# A helical minibinder at the surface of YceD

The starting design is a four-helix minibinder whose first loop and second helix lie across a partly hydrophobic surface, while its arginine-rich fourth helix faces acidic side chains. Its target is the large ribosomal RNA subunit accumulation protein YceD from Pelistega, possibly a single domain of it.

Target: MDKYIDLMDLVRLSQEVQGSADITAFNRLSEDLPQQTTQTQVEWHITGHQKPHGPALIQLQIKANPQLQCQRCMKLFHYSIATEVELEAVTSQKALDADVADSGEIDSQAYEKILAHQPANIIELVEDELILSLPYIPKHEVCQDLVELPEDNLAKKPSPFAILEKLKH

Starting binder: DIIERLERFAEPYGYLRGVGRVLRLAERRIERRDSESERRIEEALENAEDYYTRGRKDYRRILRRILREIRR

Here is the predicted structure of the unmutated complex.
Amino acid sequence: MDKYIDLMDLVRLSQEVQGSADITAFNRLSEDLPQQTTQTQVEWHITGHQKPHGPALIQLQIKANPQLQCQRCMKLFHYSIATEVELEAVTSQKALDADVADSGEIDSQAYEKILAHQPANIIELVEDELILSLPYIPKHEVCQDLVELPEDNLAKKPSPFAILEKLKH
Amino acid sequence: DIIERLERFAEPYGYLRGVGRVLRLAERRIERRDSESERRIEEALENAEDYYTRGRKDYRRILRRILREIRR
Repeated sequence: MDKYIDLMDLVRLSQEVQGSADITAFNRLSEDLPQQTTQTQVEWHITGHQKPHGPALIQLQIKANPQLQCQRCMKLFHYSIATEVELEAVTSQKALDADVADSGEIDSQAYEKILAHQPANIIELVEDELILSLPYIPKHEVCQDLVELPEDNLAKKPSPFAILEKLKH
Repeated sequence: DIIERLERFAEPYGYLRGVGRVLRLAERRIERRDSESERRIEEALENAEDYYTRGRKDYRRILRRILREIRR
């Protein structure tokens, strides 16, 4: 299901959009999730506002409770996501790339940016933020029936940057 | 050499939210042989190394760029 939104109109008109979808609507995210045993809804609230003499801002608020597999006990648990992000809407690729100065330093006071020259797919925007919110190695805070796992099961985690080695070949 | 530097950098931060999942998704895209997306992903990952060597540790902006390239 594709729903598109004009982010610059959202900002210019100070509009807001709310919605929800089952987590299975998020294909990239679902590739790394266990099969959900209950229906998991993702809820979002997107607002736009123009700072006077300042940037065009988009605020995304996202809530979900997907089931993840605990890597300590291997049982499923609900992981709570409640995230809020604020992005500057920009209309050119040059403006999008302005986060990094010529020296390679990132201006920490600059907003993260989103390209808004074309309508945006809401599902893709929400999915990106969900992916950014999930841990790589999920664990309960407290496992009910703690089973001591051999440390070698925990020590065989791949490096998150292993893909860089493939790209240099 | 570059890989060793990035692995050393990633060790304390590689398990931060999003990092591992974004890199796994990027790996799958490279295996699909979309060369234009692969080039953009490679540039974003190289910027992560440059960012680390210059004392910046905010990977979130780079991860967001990678996600934009792998939306398809």

All structures and binding effects here are computed, not observed in experiments. Each trial edits the reference, the best binder so far, which is initially the starting design.

## Around the helical contact surface

What does Ile3His/Leu45Tyr/Glu46Leu/Arg71Ala do? Ile3 and Leu45 touch the target's Glu165 and Leu164. Glu46 pairs with its Lys168, and Arg71 with its Glu124 and Asp128, despite lying near its like-charged Arg28. Computed binding goes down. Tyr45 adds the target's Phe161, but the other three new residues hold no steady contact. Lost salt bridges may contribute, though no edit is isolated.

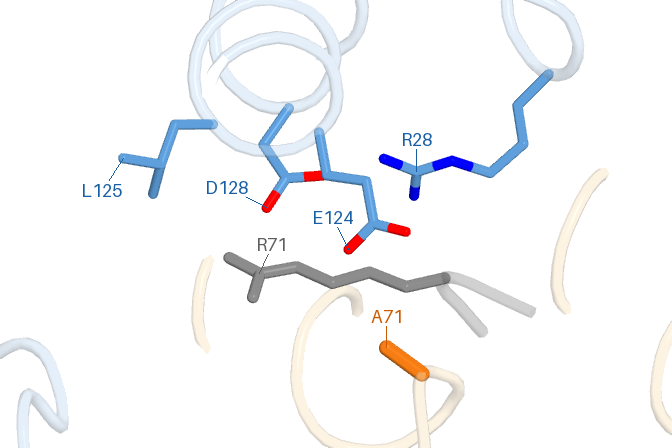
Arg71Ala near the target's Arg28, Glu124 and Asp128, with the old side chain gray, the new orange and target residues blue. Only one of the repeated predictions is pictured each time, with dashes for its possible hydrogen bonds; the description keeps to bonds found in a majority of the models.

How does Glu31Phe fare, at a position with no steady target contact? The predicted effect is about neutral, and the reference stays. Phe31 rests against the target's Lys166, but covering a flexible, charged side chain probably offers little.

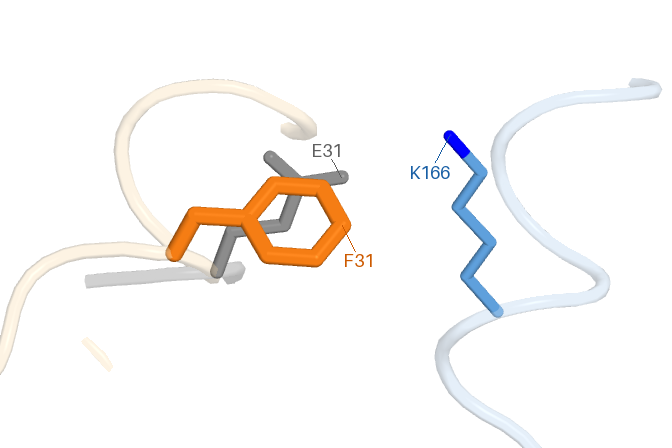
Glu31Phe beside the target's Lys166.

What follows from Ile70Trp, where the isoleucine only grazes the target's Arg28? The modelled interface deteriorates. No reliable pose emerges, so the cause is uncertain; the bulky indole may disturb the binder's own packing.

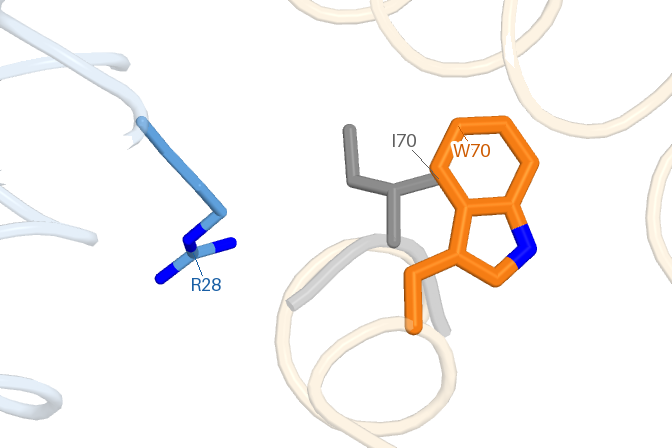
Ile70Trp near the target's Arg28.

And Val22Leu, where the valine lightly brushes the target's Ile131 and Leu132? Computed binding goes down, and the binder's placement becomes uncertain. One extra carbon and different branching may be too much here: light contact need not mean spare room.

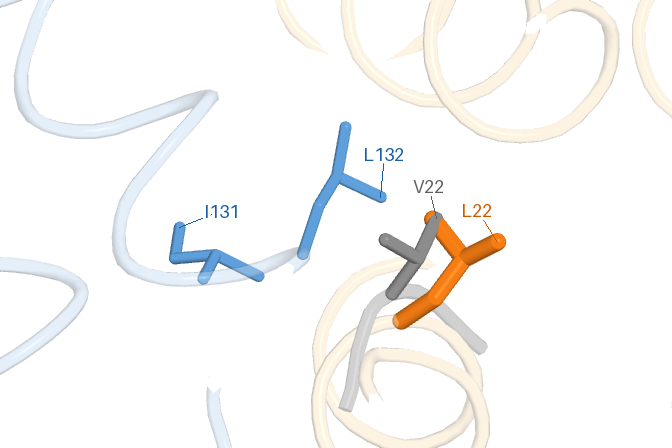
Val22Leu beside the target's Ile131 and Leu132.

## Along the third and fourth helices

What comes of Arg54Gln/Tyr59Met/Arg61Lys/Ile62Val? Arg54 skims the target's Gly104, while Tyr59 and Ile62 lack steady contacts. Arg61 pairs with the target's Asp99, touches its Ile106 and Glu112, and hydrogen-bonds to its backbone at Asp107 and Ala110.

The predicted effect is positive, and this becomes the reference. The pose shifts. Lys61 gives up the salt bridge but adds a backbone bond to the target's Ser108, and Val62 meets its Ile106. Met59 grazes its Phe161, and Gln54 has no steady partner. A closer fit to the target's loop is plausible, but the four edits share the credit.

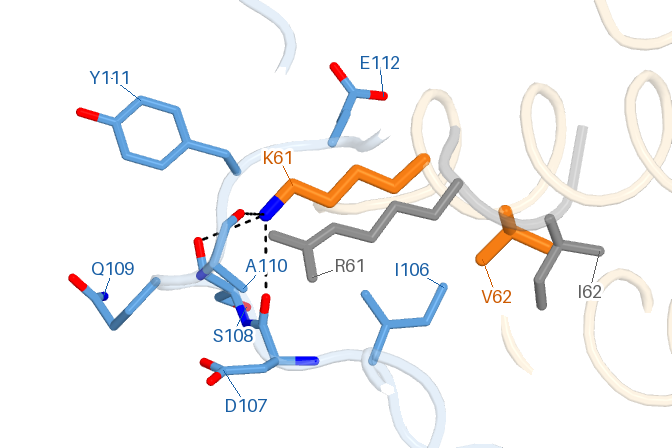
Arg61Lys/Ile62Val beside the target's loop from Ile106 to Glu112.

How does the binder respond to Tyr52Ile, which replaces a ring lying against the target's Pro160 and Phe161? The modelled interface deteriorates sharply, leaving no dependable pose. Aromatic faces pair well with proline and phenylalanine, and a short, branched side chain probably cannot substitute.

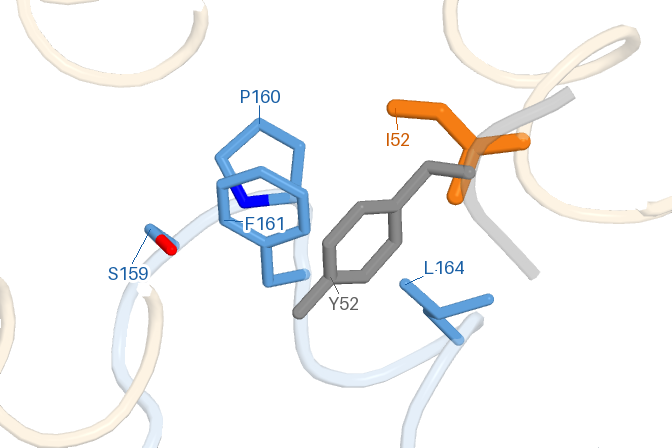
Tyr52Ile by the target's Pro160, Phe161 and Leu164.

What about Asp50Ile, where the aspartate has no steady target partner? Computed binding goes up, and the edit joins the reference. Ile50 has no partner either. Elsewhere, the binder's Tyr13 gains the target's Leu154 while other contacts lapse, so the contacts leave the result unexplained. Isoleucine may suit the helix better than aspartate.

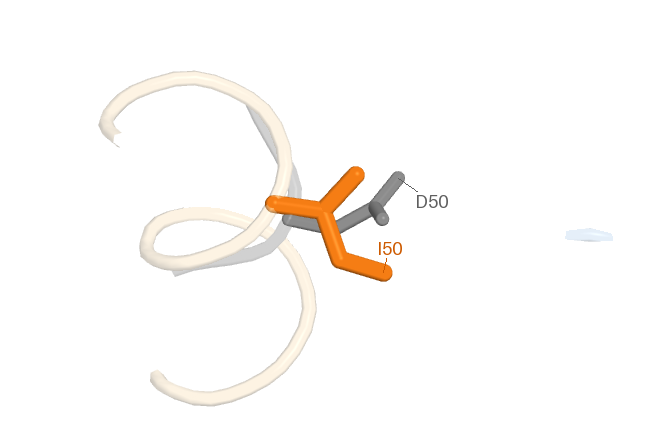
Asp50Ile, with no target residue close enough to draw.

## The first loop and second helix

What happens with Leu16Gln, where the leucine leans on the target's Tyr136? The predicted effect is negative. Gln16 bonds backbone to backbone with Tyr136, but side-chain packing there is lost, as are the binder's Tyr13 contacts with the target's Ile137 and Leu154. A polar amide probably covers the ring less well.

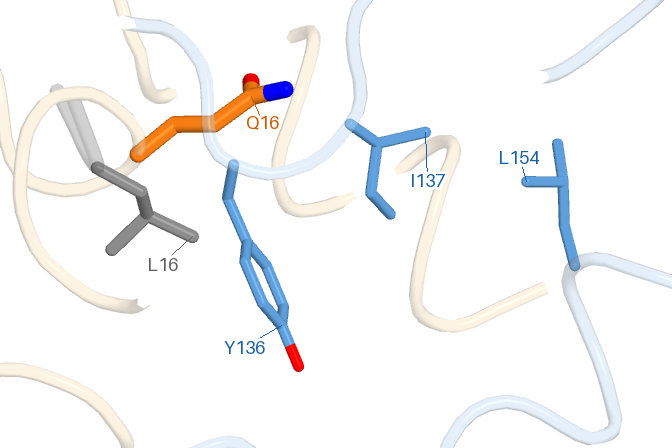
Leu16Gln near the target's Tyr136, Ile137 and Leu154.

Where does Gly18Pro lead, given the glycine's backbone hydrogen bond with the target's Leu134? Computed binding goes down steeply, and no trustworthy pose remains. Proline has no amide hydrogen and restricts the backbone, either of which could spoil this pairing.

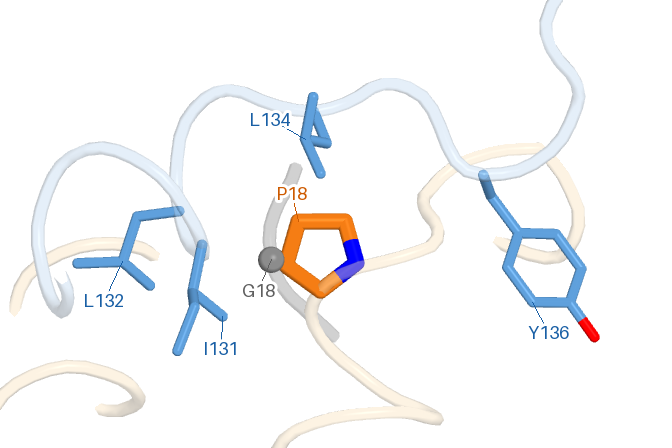
Gly18Pro near the target's Ile131, Leu132, Leu134 and Tyr136.

What is the effect of Leu25His, at a leucine resting on the target's Arg28? The modelled interface deteriorates greatly. With the pose unresolved, the reason is tentative: leucine suits the hydrocarbon stem of arginine, whereas a rigid, polar imidazole may not.

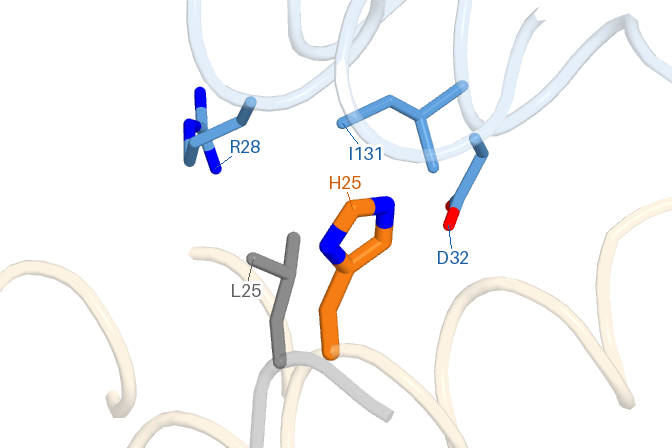
Leu25His among the target's Arg28, Asp32 and Ile131.

## Polar and aromatic contacts

What results from Arg17Phe/Asn47Tyr/Lys61Gln/Arg64Ala? Arg17 lies on the target's Ser133 and Leu134, and Asn47 bonds to its Gly104 backbone. Lys61 binds the backbone of that same loop, and Arg64 pairs with the target's Glu112 and Glu129.

The predicted effect is strongly negative. In a shifted pose, Phe17 and Ala64 make only glancing contacts, Tyr47 has no steady one, and Gln61 keeps just the target's Glu112. Losing positive charge and hydrogen bonds beside an acidic surface is a likely cause, although no single edit can be blamed.

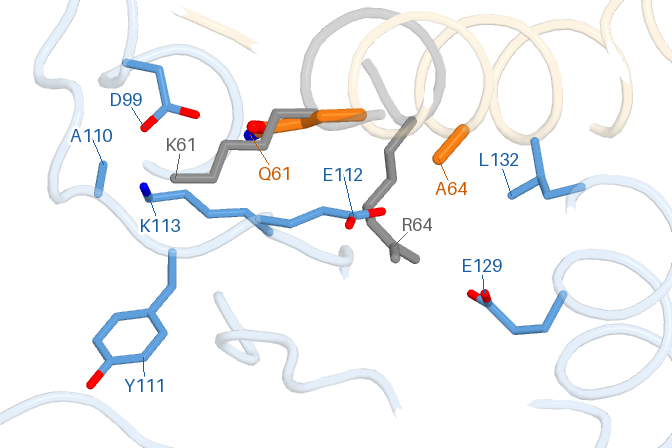
Lys61Gln/Arg64Ala near the target's Asp99, Glu112, Glu129 and Leu132.

How does Arg21Ile/Glu42Ala/Tyr51Val/Tyr52Lys turn out? Arg21 pairs with the target's Glu31 and Asp32, and Glu42 touches its Leu167. Tyr51 bonds to its Ile106 backbone, and Tyr52 covers its Pro160 and Phe161.

Computed binding goes down by a wide margin, and the pose moves. Ile21 meets the target's Ile131 and Leu134, and Val51 its Ile106, but their polar bonds are gone. Ala42 and Lys52 hold no steady contact. Losing the ring at 52 may matter, as Tyr52Ile suggests, but the effects are entangled.

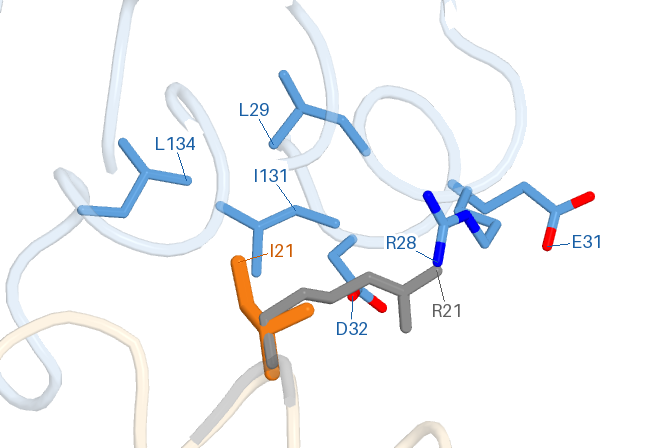
Arg21Ile near the target's Glu31, Asp32, Ile131 and Leu134.

What does Tyr51Val do alone, replacing that bond donor to the target's Ile106? The modelled interface deteriorates, though less than with all four edits. Val51 only brushes Ile106, and the binder's Asn47 loses its bond to the target's Gly104. Tyrosine's reach and hydroxyl probably help hold this loop.

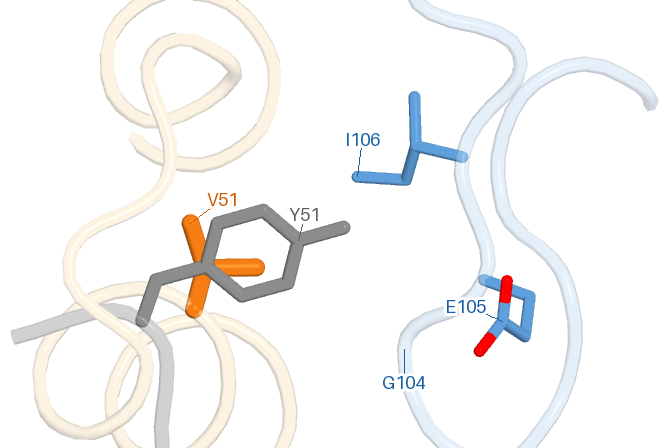
Tyr51Val beside the target's Gly104, Glu105 and Ile106.

## The first helix and adjoining loop

What follows from Tyr13Met, where the ring touches the target's Ile137 and Leu154? The predicted effect is positive, making this the reference. Met13 has no steady target contact, but the binder's Ile3 and Leu6 now meet the target's Leu154, and Ile3 also reaches its Ala155. Removing the ring may let that target segment settle along the first helix.

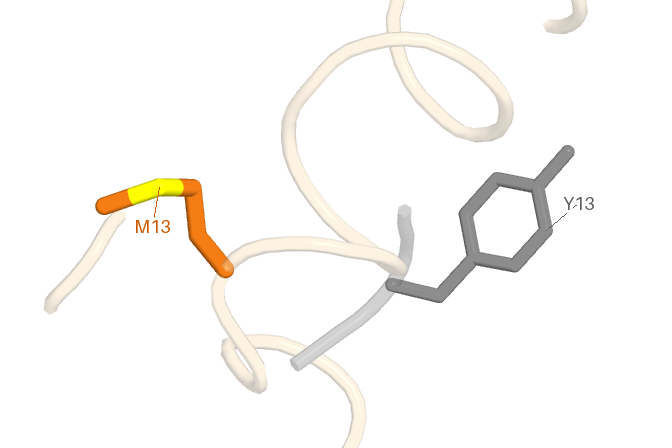
Tyr13Met, with the old binder laid onto the new pose and no target residue close enough to draw.

How does Leu16Gln fare in this background, with the leucine still on the target's Tyr136? Computed binding goes down again, this time steeply. Gln16 just skims the target's Leu134 and Tyr136, and the first helix loses several contacts with its Leu154 and Ala155. Leucine may support both the loop and that helix.

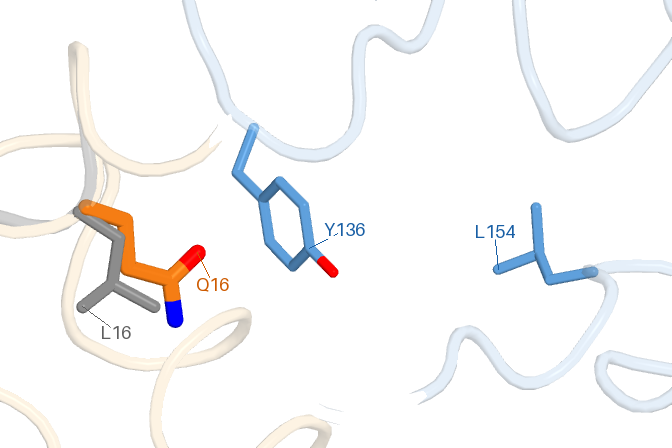
Leu16Gln near the target's Tyr136 and Leu154.

## What the target asks of a binder

The best design carries Tyr13Met/Asp50Ile/Arg54Gln/Tyr59Met/Arg61Lys/Ile62Val. Its predicted binding is far better than the start's, with a confidently modelled interface.

Final binder: DIIERLERFAEPMGYLRGVGRVLRLAERRIERRDSESERRIEEALENAEIYYTQGRKDMRKVLRRILREIRR

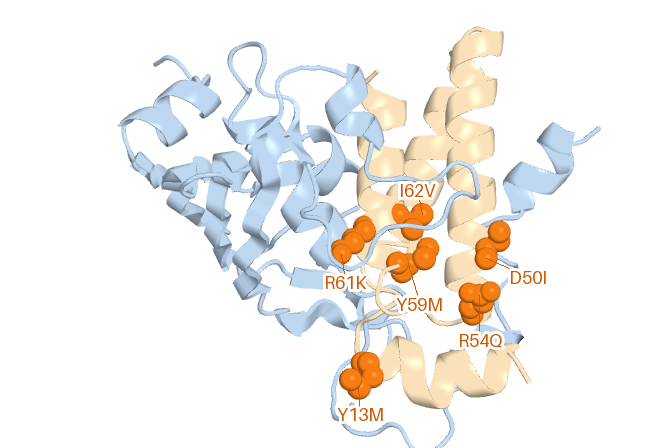
The final complex, with the target pale blue, the binder pale orange and changed side chains as orange spheres.

The predictions favor a close-fitting hydrophobic center: binder Leu16 on the target's Tyr136, Gly18 against its Leu134 backbone, compact Val22, Leu25 on its Arg28, and aromatic Tyr52 on its Pro160 and Phe161. Methionine is preferred to tyrosine at binder position 13, and isoleucine to aspartate at 50, both apparently indirectly.

Around this center, they favor Tyr51 bonding to the target's Ile106 backbone. Grouped edits also suggest keeping positive residues at binder positions 21, 61, 64 and 71, facing the target's carboxylates and backbone carbonyls. They argue against extra bulk at 22 or 70, proline at 18, polar replacements at 16 or 25, and removing either tyrosine at 51 or 52.